A helical minibinder against a Myroides DinB-like protein

The starting design was a helical protein of 63 residues that laid its first and third helices against a largely helical face of the target, a DinB-like domain-containing protein from Myroides. Nothing here was measured: the structures and the effects on binding are all predictions.

Target sequence: MSHLNYIKKAEGYKVEDALLNRIPVIVETLEEITKQNKWNFAYAEGKWTLKEVVQHLIDCERIFSYRALHIARQDTSILSGFDENIYVDNAKREDKGVSELVEEYVCLMKSIYFEFKGFTKDALALSNQVANYVVTVEEIGKIMYGHSLHHLDVIKERYLD

Starting binder sequence: SLRRQLLILKHFFLPEQFEEAKRRYIRRVEEMGENGTPEAIQELLRSFVQEGAEKRAAALAAQ

Predicted complex (target, then binder):
Amino acid sequence: MSHLNYIKKAEGYKVEDALLNRIPVIVETLEEITKQNKWNFAYAEGKWTLKEVVQHLIDCERIFSYRALHIARQDTSILSGFDENIYVDNAKREDKGVSELVEEYVCLMKSIYFEFKGFTKDALALSNQVANYVVTVEEIGKIMYGHSLHHLDVIKERYLD
Amino acid sequence: SLRRQLLILKHFFLPEQFEEAKRRYIRRVEEMGENGTPEAIQELLRSFVQEGAEKRAAALAAQ
């Protein structure tokens, strides 16, 4: 259900336009976290801090970008899911600074824009199985857009004033 | 919005190139007037992002 909802958020965009246009929206939200001094804040016990939420976003950018590349290059091996809680727990984000995290995220988003801009129309249409569902390269890009925007909504609703 | 479009360009142009590119971008949007549909604006934005990448490559080559 959630991957289809993410794709729907990108409805009406060419995929590279979605990946370009999300950048300022994301950057504005990260700046607000800093302004409110909320990088180490979690809204309840057992919830991620905002450093951990943003680390999760960065990890997902890498994984989704790899999945898109894998399929676009016609590698036929099966793509597994991943456990986001295990990833965040092992990132040990609580002891790391913010400036490099923010810079890394911006660099990734720019790289991913060029990755998708560089795919041919035929490559964008290629599909393969990822975990329990089949997606095209284009749909992976739309999932990146929708996933990042979903977490921005959570940040704004649950973490920020 | 124009503010968000300019923020995109800020990330894709070298700092010393951004103010001139910003002025040209604003001018191009103003020239469109009512012809500035969302698609036309997006095409303009893509062209400026490409220019930023090309100018960065040219600056590296000149070193």
């Amino acid at each position: 259900m959630s991957h289809l909802n993410y794709i729907k958020k990108a409805e009406g965009y060419k995929v590279e336009d979605a990946l370009l246009n999300r950048i300022p929206v994301i950057v504005e939200t990260l700046e607000e976290i800093t302004k409110q001094n909320k990088w180490n804040f979690a809204y309840a016990e057992g919830k991620w801090t905002l450093k951990e939420v943003v680390q999760h976003l960065i990890d997902c950018e890498r994984i989704f970008s790899y999945r898109a590349l894998h399929i676009a290059r016609q590698d036929t091996s099966i793509l597994s899911g991943f456990d986001e809680n295990i990833y965040v727990d092992n990132a040990k984000r609580e002891d790391k600074g913010v400036s490099e995290l923010v810079e890394e995220y911006v660099c990734l988003m720019k790289s991913i824009y060029f990755e998708f801009k560089g795919f041919t129309k035929d490559a964008l249409a290629l599909s393969n199985q990822v975990a329990n569902y089949v997606v095209t390269v284009e749909e992976i890009g739309k999932i990146m857009y929708g996933h990042s925007l979903h977490h921005l909504d959570v940040i704004k609703e649950r973490y920020l004033d | 919005s124009l503010r968000r479009q300019l923020l995109i360009l800020k990330h894709f142009f070298l700092p010393e190139q951004f103010e001139e590119a910003k002025r040209r971008y604003i001018r191009r949007v103003e020239e469109m007037g009512e012809n500035g549909t969302p698609e036309a604006i997006q095409e303009l934005l893509r062209s400026f992002v490409q220019e930023g990448a090309e100018k960065r490559a040219a600056a590296l080559a000149a070193q």

On the binder's first helix, Arg3 and Arg4 formed salt bridges with target Glu28, while Leu7, Ile8, His11 and Phe12 ran along a mostly nonpolar surface extending from target Pro24 and Leu20 to Val106, Tyr113 and Phe114. On its third helix, Gln42 and Arg46 met the polar groups of target Asp17 and Asn21, and Leu45, Val49 and Ala53 added nonpolar contacts. Each trial was made on, and compared with, the best design so far, here called the incumbent.

Trial 1 was Q50G, at a third-helix glutamine that only grazed target Lys117. Predicted binding was essentially unchanged, and the starting design remained the incumbent. Gly50 made no lasting contact with the target, though binder Leu7 picked up target Val27. The glutamine probably contributed little to the interface.

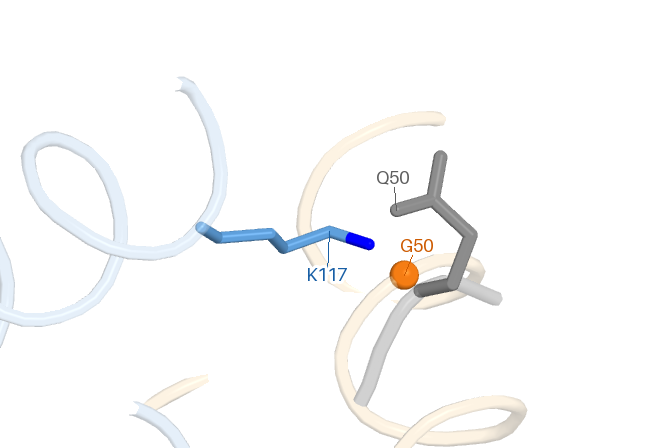
Q50G beside target Lys117, with the old side chain in gray, the new one in orange and the target's residues in blue, as in all the close-ups. These views use one predicted model apiece and draw its polar contacts as dashes; the text counts only contacts that most of the models share.

Trial 2, I8F, put an aromatic ring in place of the first-helix isoleucine that rested against target Leu20 and Pro24. The variant was predicted to bind far worse and was dropped. It could not be placed reliably on the target, so there were no new contacts to read. A plausible explanation is that the space between these helices is too tight for a large, rigid ring.

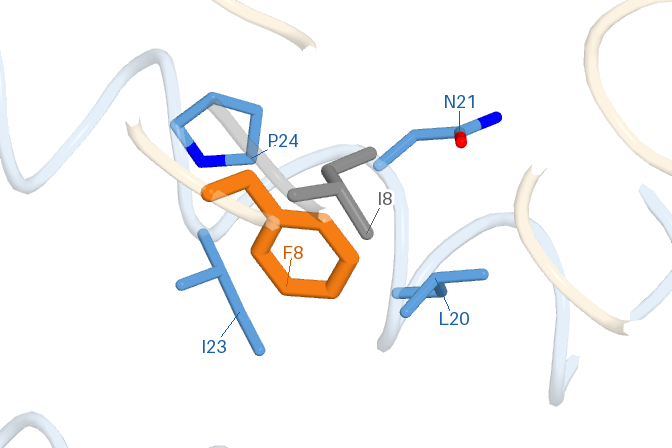
I8F with target Leu20, Asn21, Ile23 and Pro24.

In trial 3 the mutation was Q42K. Binder Gln42 lay against target Asp17 and hydrogen-bonded to Asn21. Binding was predicted to be far worse, and the glutamine stayed. Lys42 merely brushed target Tyr13 and Asp17, and the hydrogen bond was gone. A lysine near an aspartate looks attractive on paper, but this site seems to depend on the reach and hydrogen-bonding geometry of the amide.

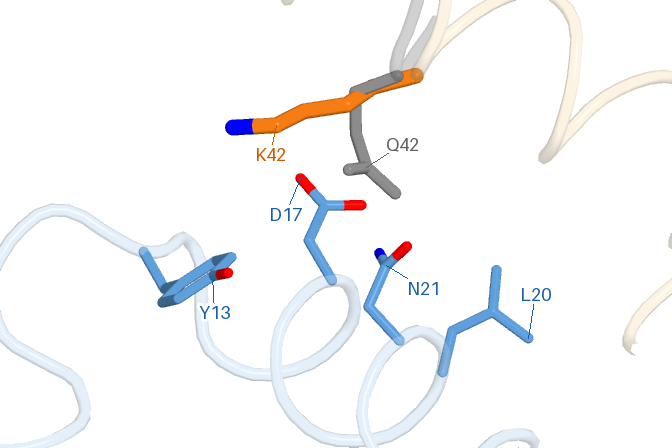
Q42K with target Tyr13, Asp17, Leu20 and Asn21.

Trial 4 combined two first-helix mutations, R4K/L7Y. Arg4 lay across target Pro24, Val25 and Glu28, forming a salt bridge with the glutamate, and Leu7 touched Pro24. The pair was predicted to bind worse and was not kept. Lys4 held on to Pro24 and Val25 but lost Glu28. Tyr7 reached Val27 as well as Pro24, while binder Phe12 lost target Ile23. Either the missing salt bridge or the bulkier ring could have been responsible, and this trial alone could not separate them.

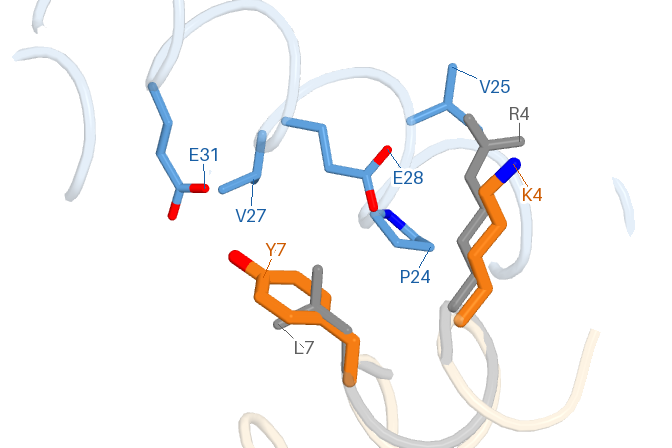
R4K/L7Y with target Pro24, Val25, Val27, Glu28 and Glu31.

Trial 5 tested F12Q. Binder Phe12 sat among target Leu20, Ile23, Lys110, Tyr113 and Phe114, bridging two of the target's helices. With glutamine there, the design was predicted to bind far worse, and it was discarded. No dependable binding mode emerged. The ring was probably a central hydrophobic anchor, which a smaller, polar amide could not replace.

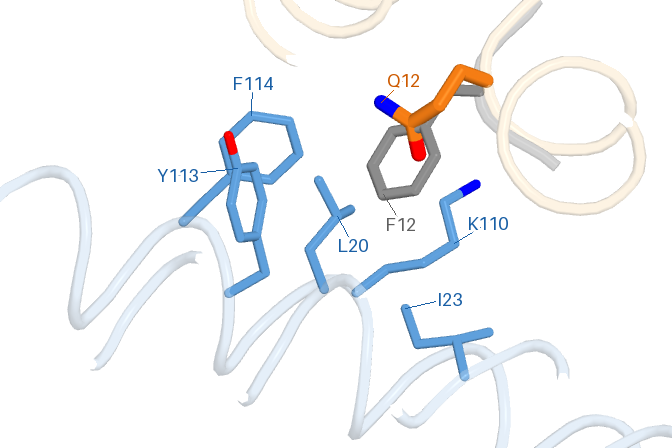
F12Q, laid onto the earlier design's pose, with target Leu20, Ile23, Lys110, Tyr113 and Phe114.

Trial 6, R4Y/V49W, changed both contacting helices. Arg4 supplied its salt bridge to target Glu28 and its contacts with Pro24 and Val25, and Val49 sat against target Leu20 and Tyr113. The prediction was for far worse binding, so neither mutation went forward. The position of the binder became uncertain. Tryptophan may have overfilled the valine's space, and tyrosine cannot form a salt bridge, but the loss could not be assigned to either.

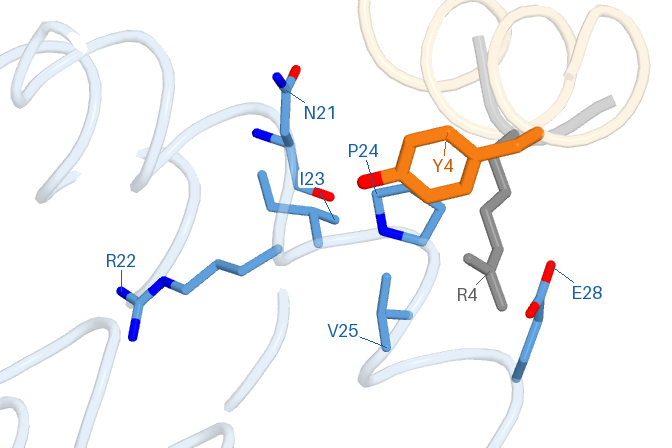
R4Y, laid onto the earlier design's pose, with target Asn21, Arg22, Ile23, Pro24, Val25 and Glu28.

Trial 7 was I8E, which put a charge where the isoleucine met target Leu20 and Pro24. This design was predicted to bind far worse and was set aside. It had no well-defined place on the target. Burying a carboxylate against nonpolar side chains, with no partner to make up for the water it sheds, is costly and was the likely cause.

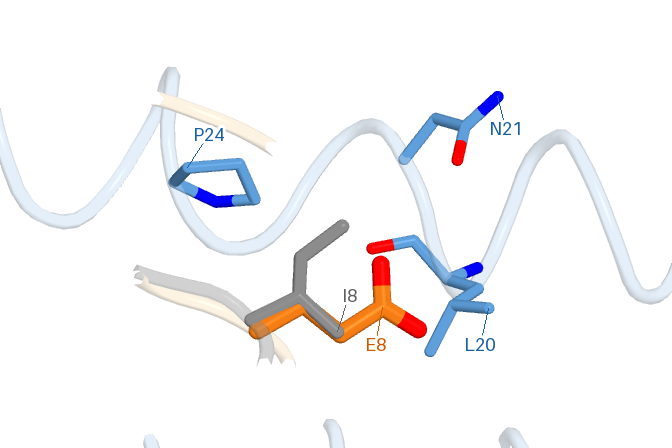
I8E, laid onto the earlier design's pose, with target Leu20, Asn21 and Pro24.

Trial 8 made R4K alone, again replacing the arginine that touched target Pro24 and Val25 and paired with Glu28. It was predicted to bind about as well as the incumbent, which stayed in place. Lys4 kept the nonpolar contacts and lost the salt bridge. That bridge therefore appeared dispensable, perhaps because binder Arg3 also paired with Glu28. The result also pointed to L7Y, alone or in concert with the lysine, as the source of the loss in trial 4.

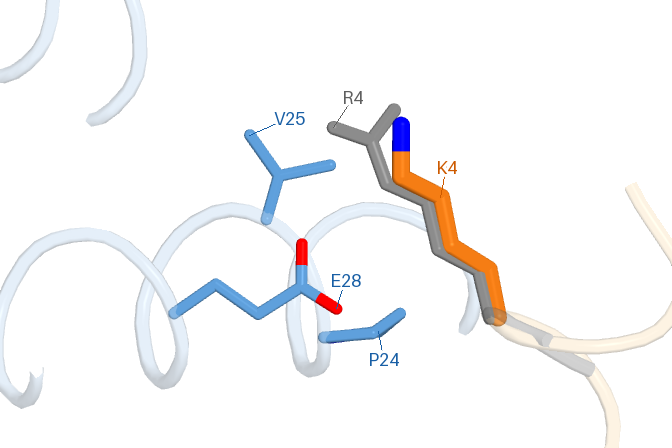
R4K with target Pro24, Val25 and Glu28.

In trial 9, I8L exchanged the isoleucine against target Leu20 and Pro24 for its isomer. The variant was predicted to bind better and became the incumbent. Leu8 kept both contacts and added target Ile23. Elsewhere, binder Leu7 gained target Val27, and binder Leu45 lost Leu20. Leucine branches one carbon farther from the backbone, which may have let the first helix settle more comfortably without adding bulk.

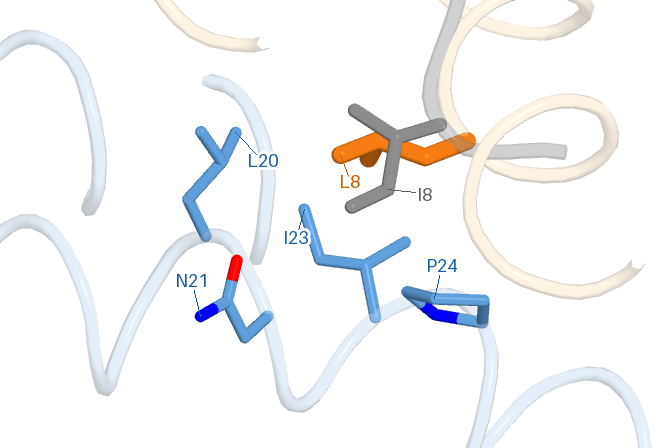
I8L with target Leu20, Asn21, Ile23 and Pro24.

Trial 10 was L8Y/R46S. Leu8 touched target Leu20, Ile23 and Pro24, while Arg46, on the third helix, formed a salt bridge with target Asp17 and lay near the like charge of Lys14. Far worse binding was predicted, and the I8L design remained the incumbent. No trustworthy complex was obtained. The result echoed that of phenylalanine at position 8, but serine also removed a salt bridge, so both mutations may have contributed.

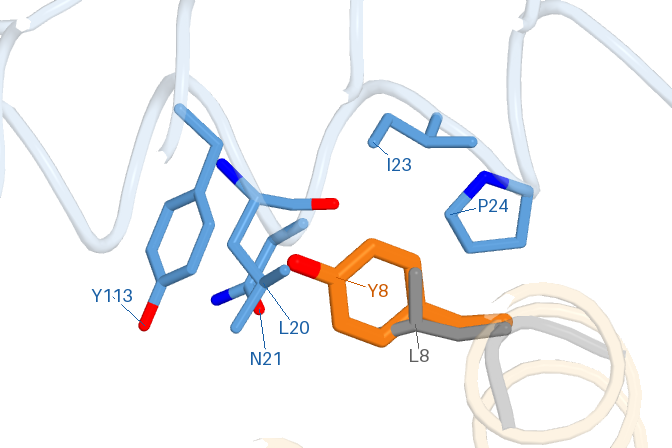
L8Y, laid onto the earlier design's pose, with target Leu20, Asn21, Ile23, Pro24 and Tyr113.

Trial 11, R4W, replaced the arginine spanning target Pro24, Val25 and Glu28 with tryptophan. The design was predicted to bind worse and was not retained. Trp4 touched the same residues, with a hydrogen bond to Glu28 in place of the salt bridge. Since lysine had given up that bridge without penalty, its loss was an incomplete explanation. A flexible, positively charged side chain may simply suit this acidic neighbourhood better than a rigid, neutral one.

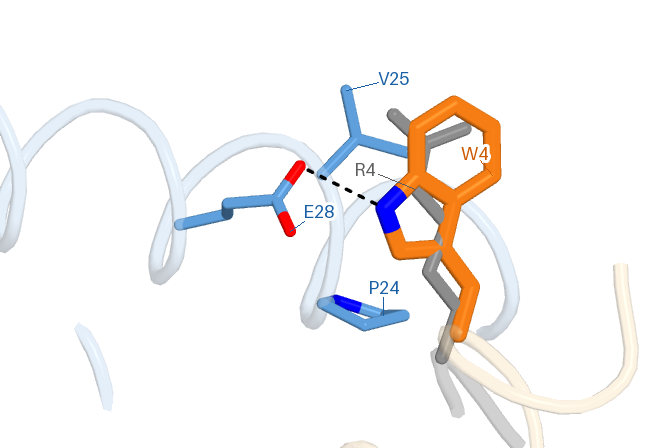
R4W with target Pro24, Val25 and Glu28.

Trial 12 introduced R46H at the arginine that paired with target Asp17 near Lys14. Predicted binding stayed about level, and the incumbent was unchanged. His46 nestled against target Glu16, Leu20 and Tyr113 and hydrogen-bonded to Asp17 and Tyr113. These interactions, with relief from the nearby positive charge, may have roughly offset the lost salt bridge.

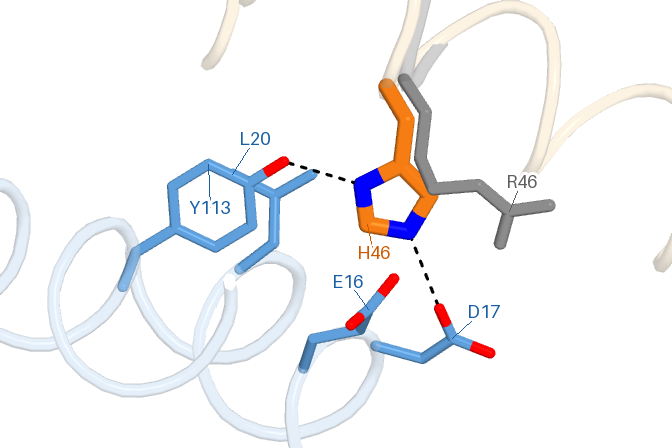
R46H with target Glu16, Asp17, Leu20 and Tyr113.

Trial 13 was L7F, at the leucine that now touched target Pro24 and Val27. It was predicted to bind far worse, and the leucine was kept. Phe7 reached the same residues, but binder Leu8 lost target Pro24 and binder Phe12 lost Ile23. The ring may have propped the first helix away from the target. Tyrosine at this position had been accompanied by the same loss at Phe12 in trial 4.

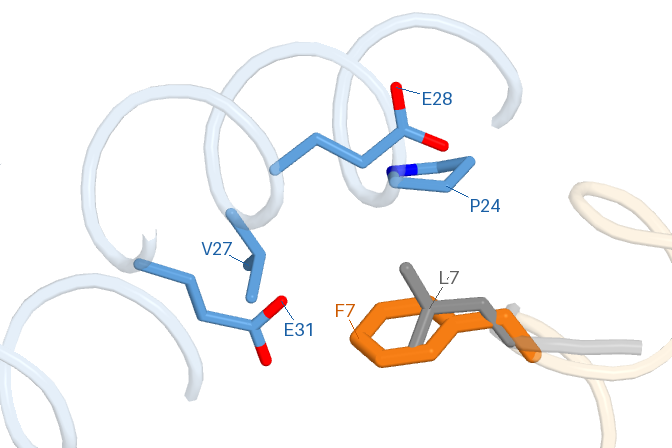
L7F with target Pro24, Val27, Glu28 and Glu31.

In trial 14, Q42H replaced the glutamine that lay against target Asp17 and hydrogen-bonded to Asn21. Predicted binding was far worse, so the mutation was dropped. His42 still touched Asp17 but made no bond to Asn21. Binder Arg3 gained a salt bridge with target Glu31, and binder Arg46 was no longer close to Lys14, yet neither change compensated. Both substitutions at position 42 had lost the Asn21 hydrogen bond, which suggested that it mattered a good deal.

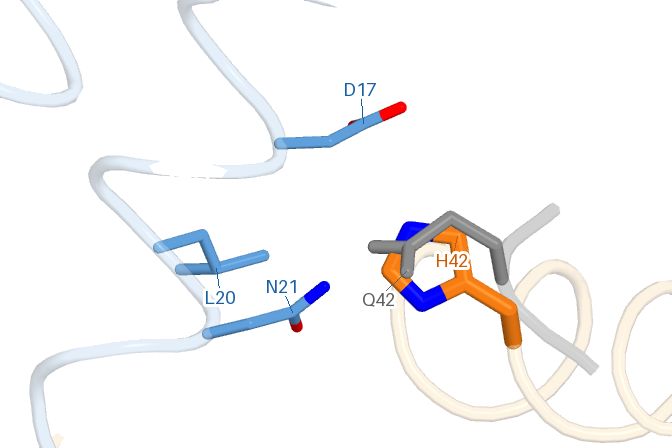
Q42H with target Asp17, Leu20 and Asn21.

Trial 15, R46K, kept the positive charge of the arginine that paired with target Asp17 beside Lys14. The design was predicted to bind better and took over as the incumbent, now carrying I8L/R46K. Lys46 formed salt bridges with both Glu16 and Asp17 of the target. It remained near Lys14, and binder Phe12 lost target Ile23, but engaging both carboxylates probably outweighed these drawbacks.

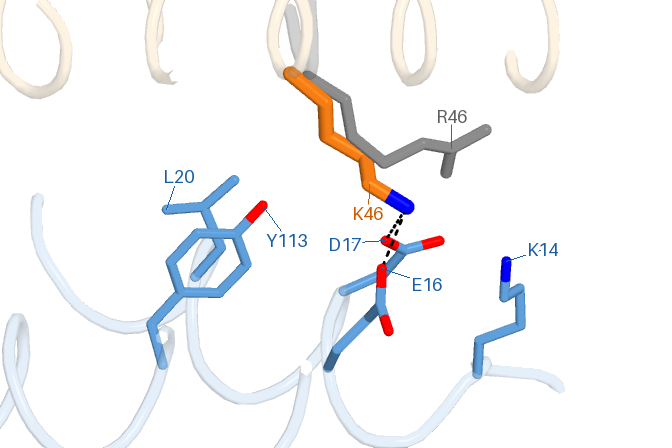
R46K with target Lys14, Glu16, Asp17, Leu20 and Tyr113.

Trial 16 was L8T/H11L, both on the first helix. Leu8 touched target Leu20, Ile23 and Pro24, and His11 rested against target Val106 and made a backbone hydrogen bond to Lys110. Together the mutations were predicted to bind better, and both were carried into the new incumbent. Thr8 touched only Leu20, and Leu11 kept the backbone bond but not the Val106 contact. Meanwhile, binder Phe12 regained target Ile23 and binder Leu45 regained Leu20. The mutated residues' own contacts did not explain the gain. A smaller residue at position 8 may have let its neighbours seat more closely, but neither mutation was tested alone.

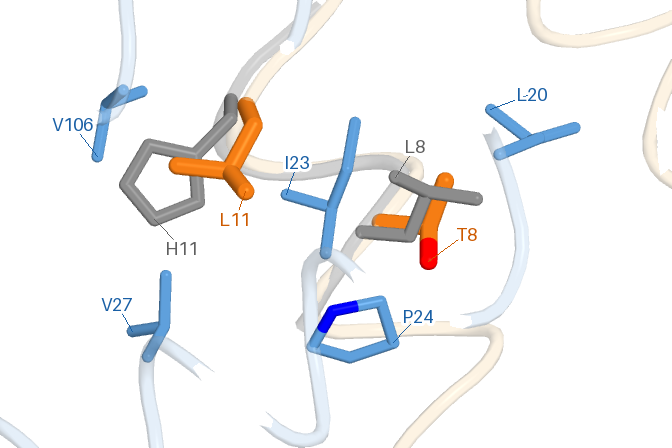
L8T/H11L with target Leu20, Ile23, Pro24, Val27 and Val106.

Trial 17 made R3H, near the binder's amino terminus, where the arginine formed a salt bridge with target Glu28. There was little difference in predicted binding, and the incumbent kept its arginine. His3 only skimmed Glu28. This peripheral salt bridge was probably worth little, at least while binder Arg4 could pair with the same glutamate.

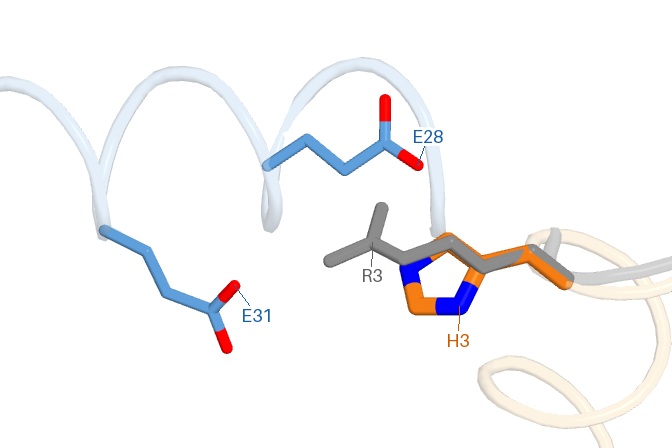
R3H with target Glu28 and Glu31.

Trial 18 was A53F, at a third-helix alanine that by then made only glancing contact with target Phe114. The variant was predicted to bind worse and was not adopted. Phe53 did lie against Phe114, so the contacts offered no clear reason for the loss. The larger side chain may have been awkward to accommodate despite the aromatic pairing.

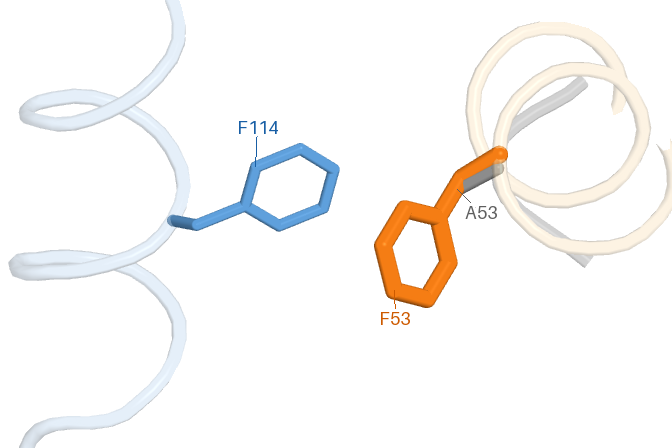
A53F with target Phe114.

The best design overall was that of trial 16, which differed from the start by I8T/H11L/R46K. It was predicted to bind far better than the starting design, and its interface was modelled with confidence.

Final binder sequence: SLRRQLLTLKLFFLPEQFEEAKRRYIRRVEEMGENGTPEAIQELLKSFVQEGAEKRAAALAAQ

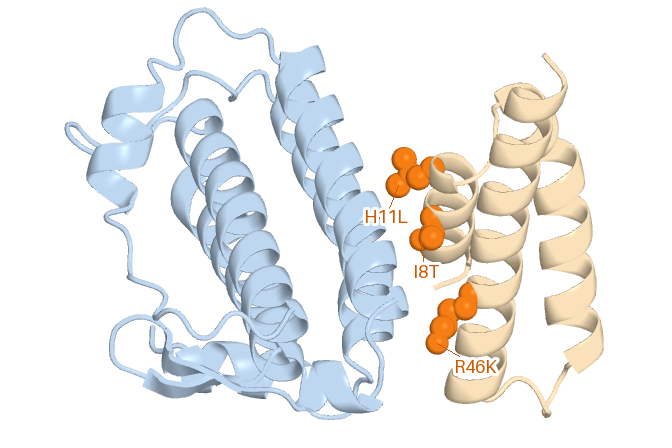
The whole final complex, with the target in pale blue, the binder in pale orange and the side chains that differ from the start as orange spheres.

For this target, the predictions favored a binder that covered the nonpolar surface around Leu20, Ile23 and Pro24 with closely fitting side chains. Binder Phe12 appeared to be the anchor, reaching across to target Tyr113 and Phe114, with support from Leu7 against Pro24 and Val27 and from Leu45 and Val49 against Leu20. Position 8 suited a modest, uncharged residue: leucine, or threonine when accompanied by Leu11. On the polar side, the predictions favored Gln42 for its hydrogen bond to target Asn21 and Lys46 for its pairing with target Glu16 and Asp17. Position 4 accepted arginine or lysine, and positions 3 and 50 tolerated the changes tried.

The predictions disfavored a negative charge at binder position 8, a polar replacement for Phe12, and lysine or histidine in place of Gln42. They also disfavored added aromatic bulk: every variant that put phenylalanine, tyrosine or tryptophan at position 4, 7, 8, 49 or 53 was predicted to bind worse, although position 49 was changed only as part of a pair.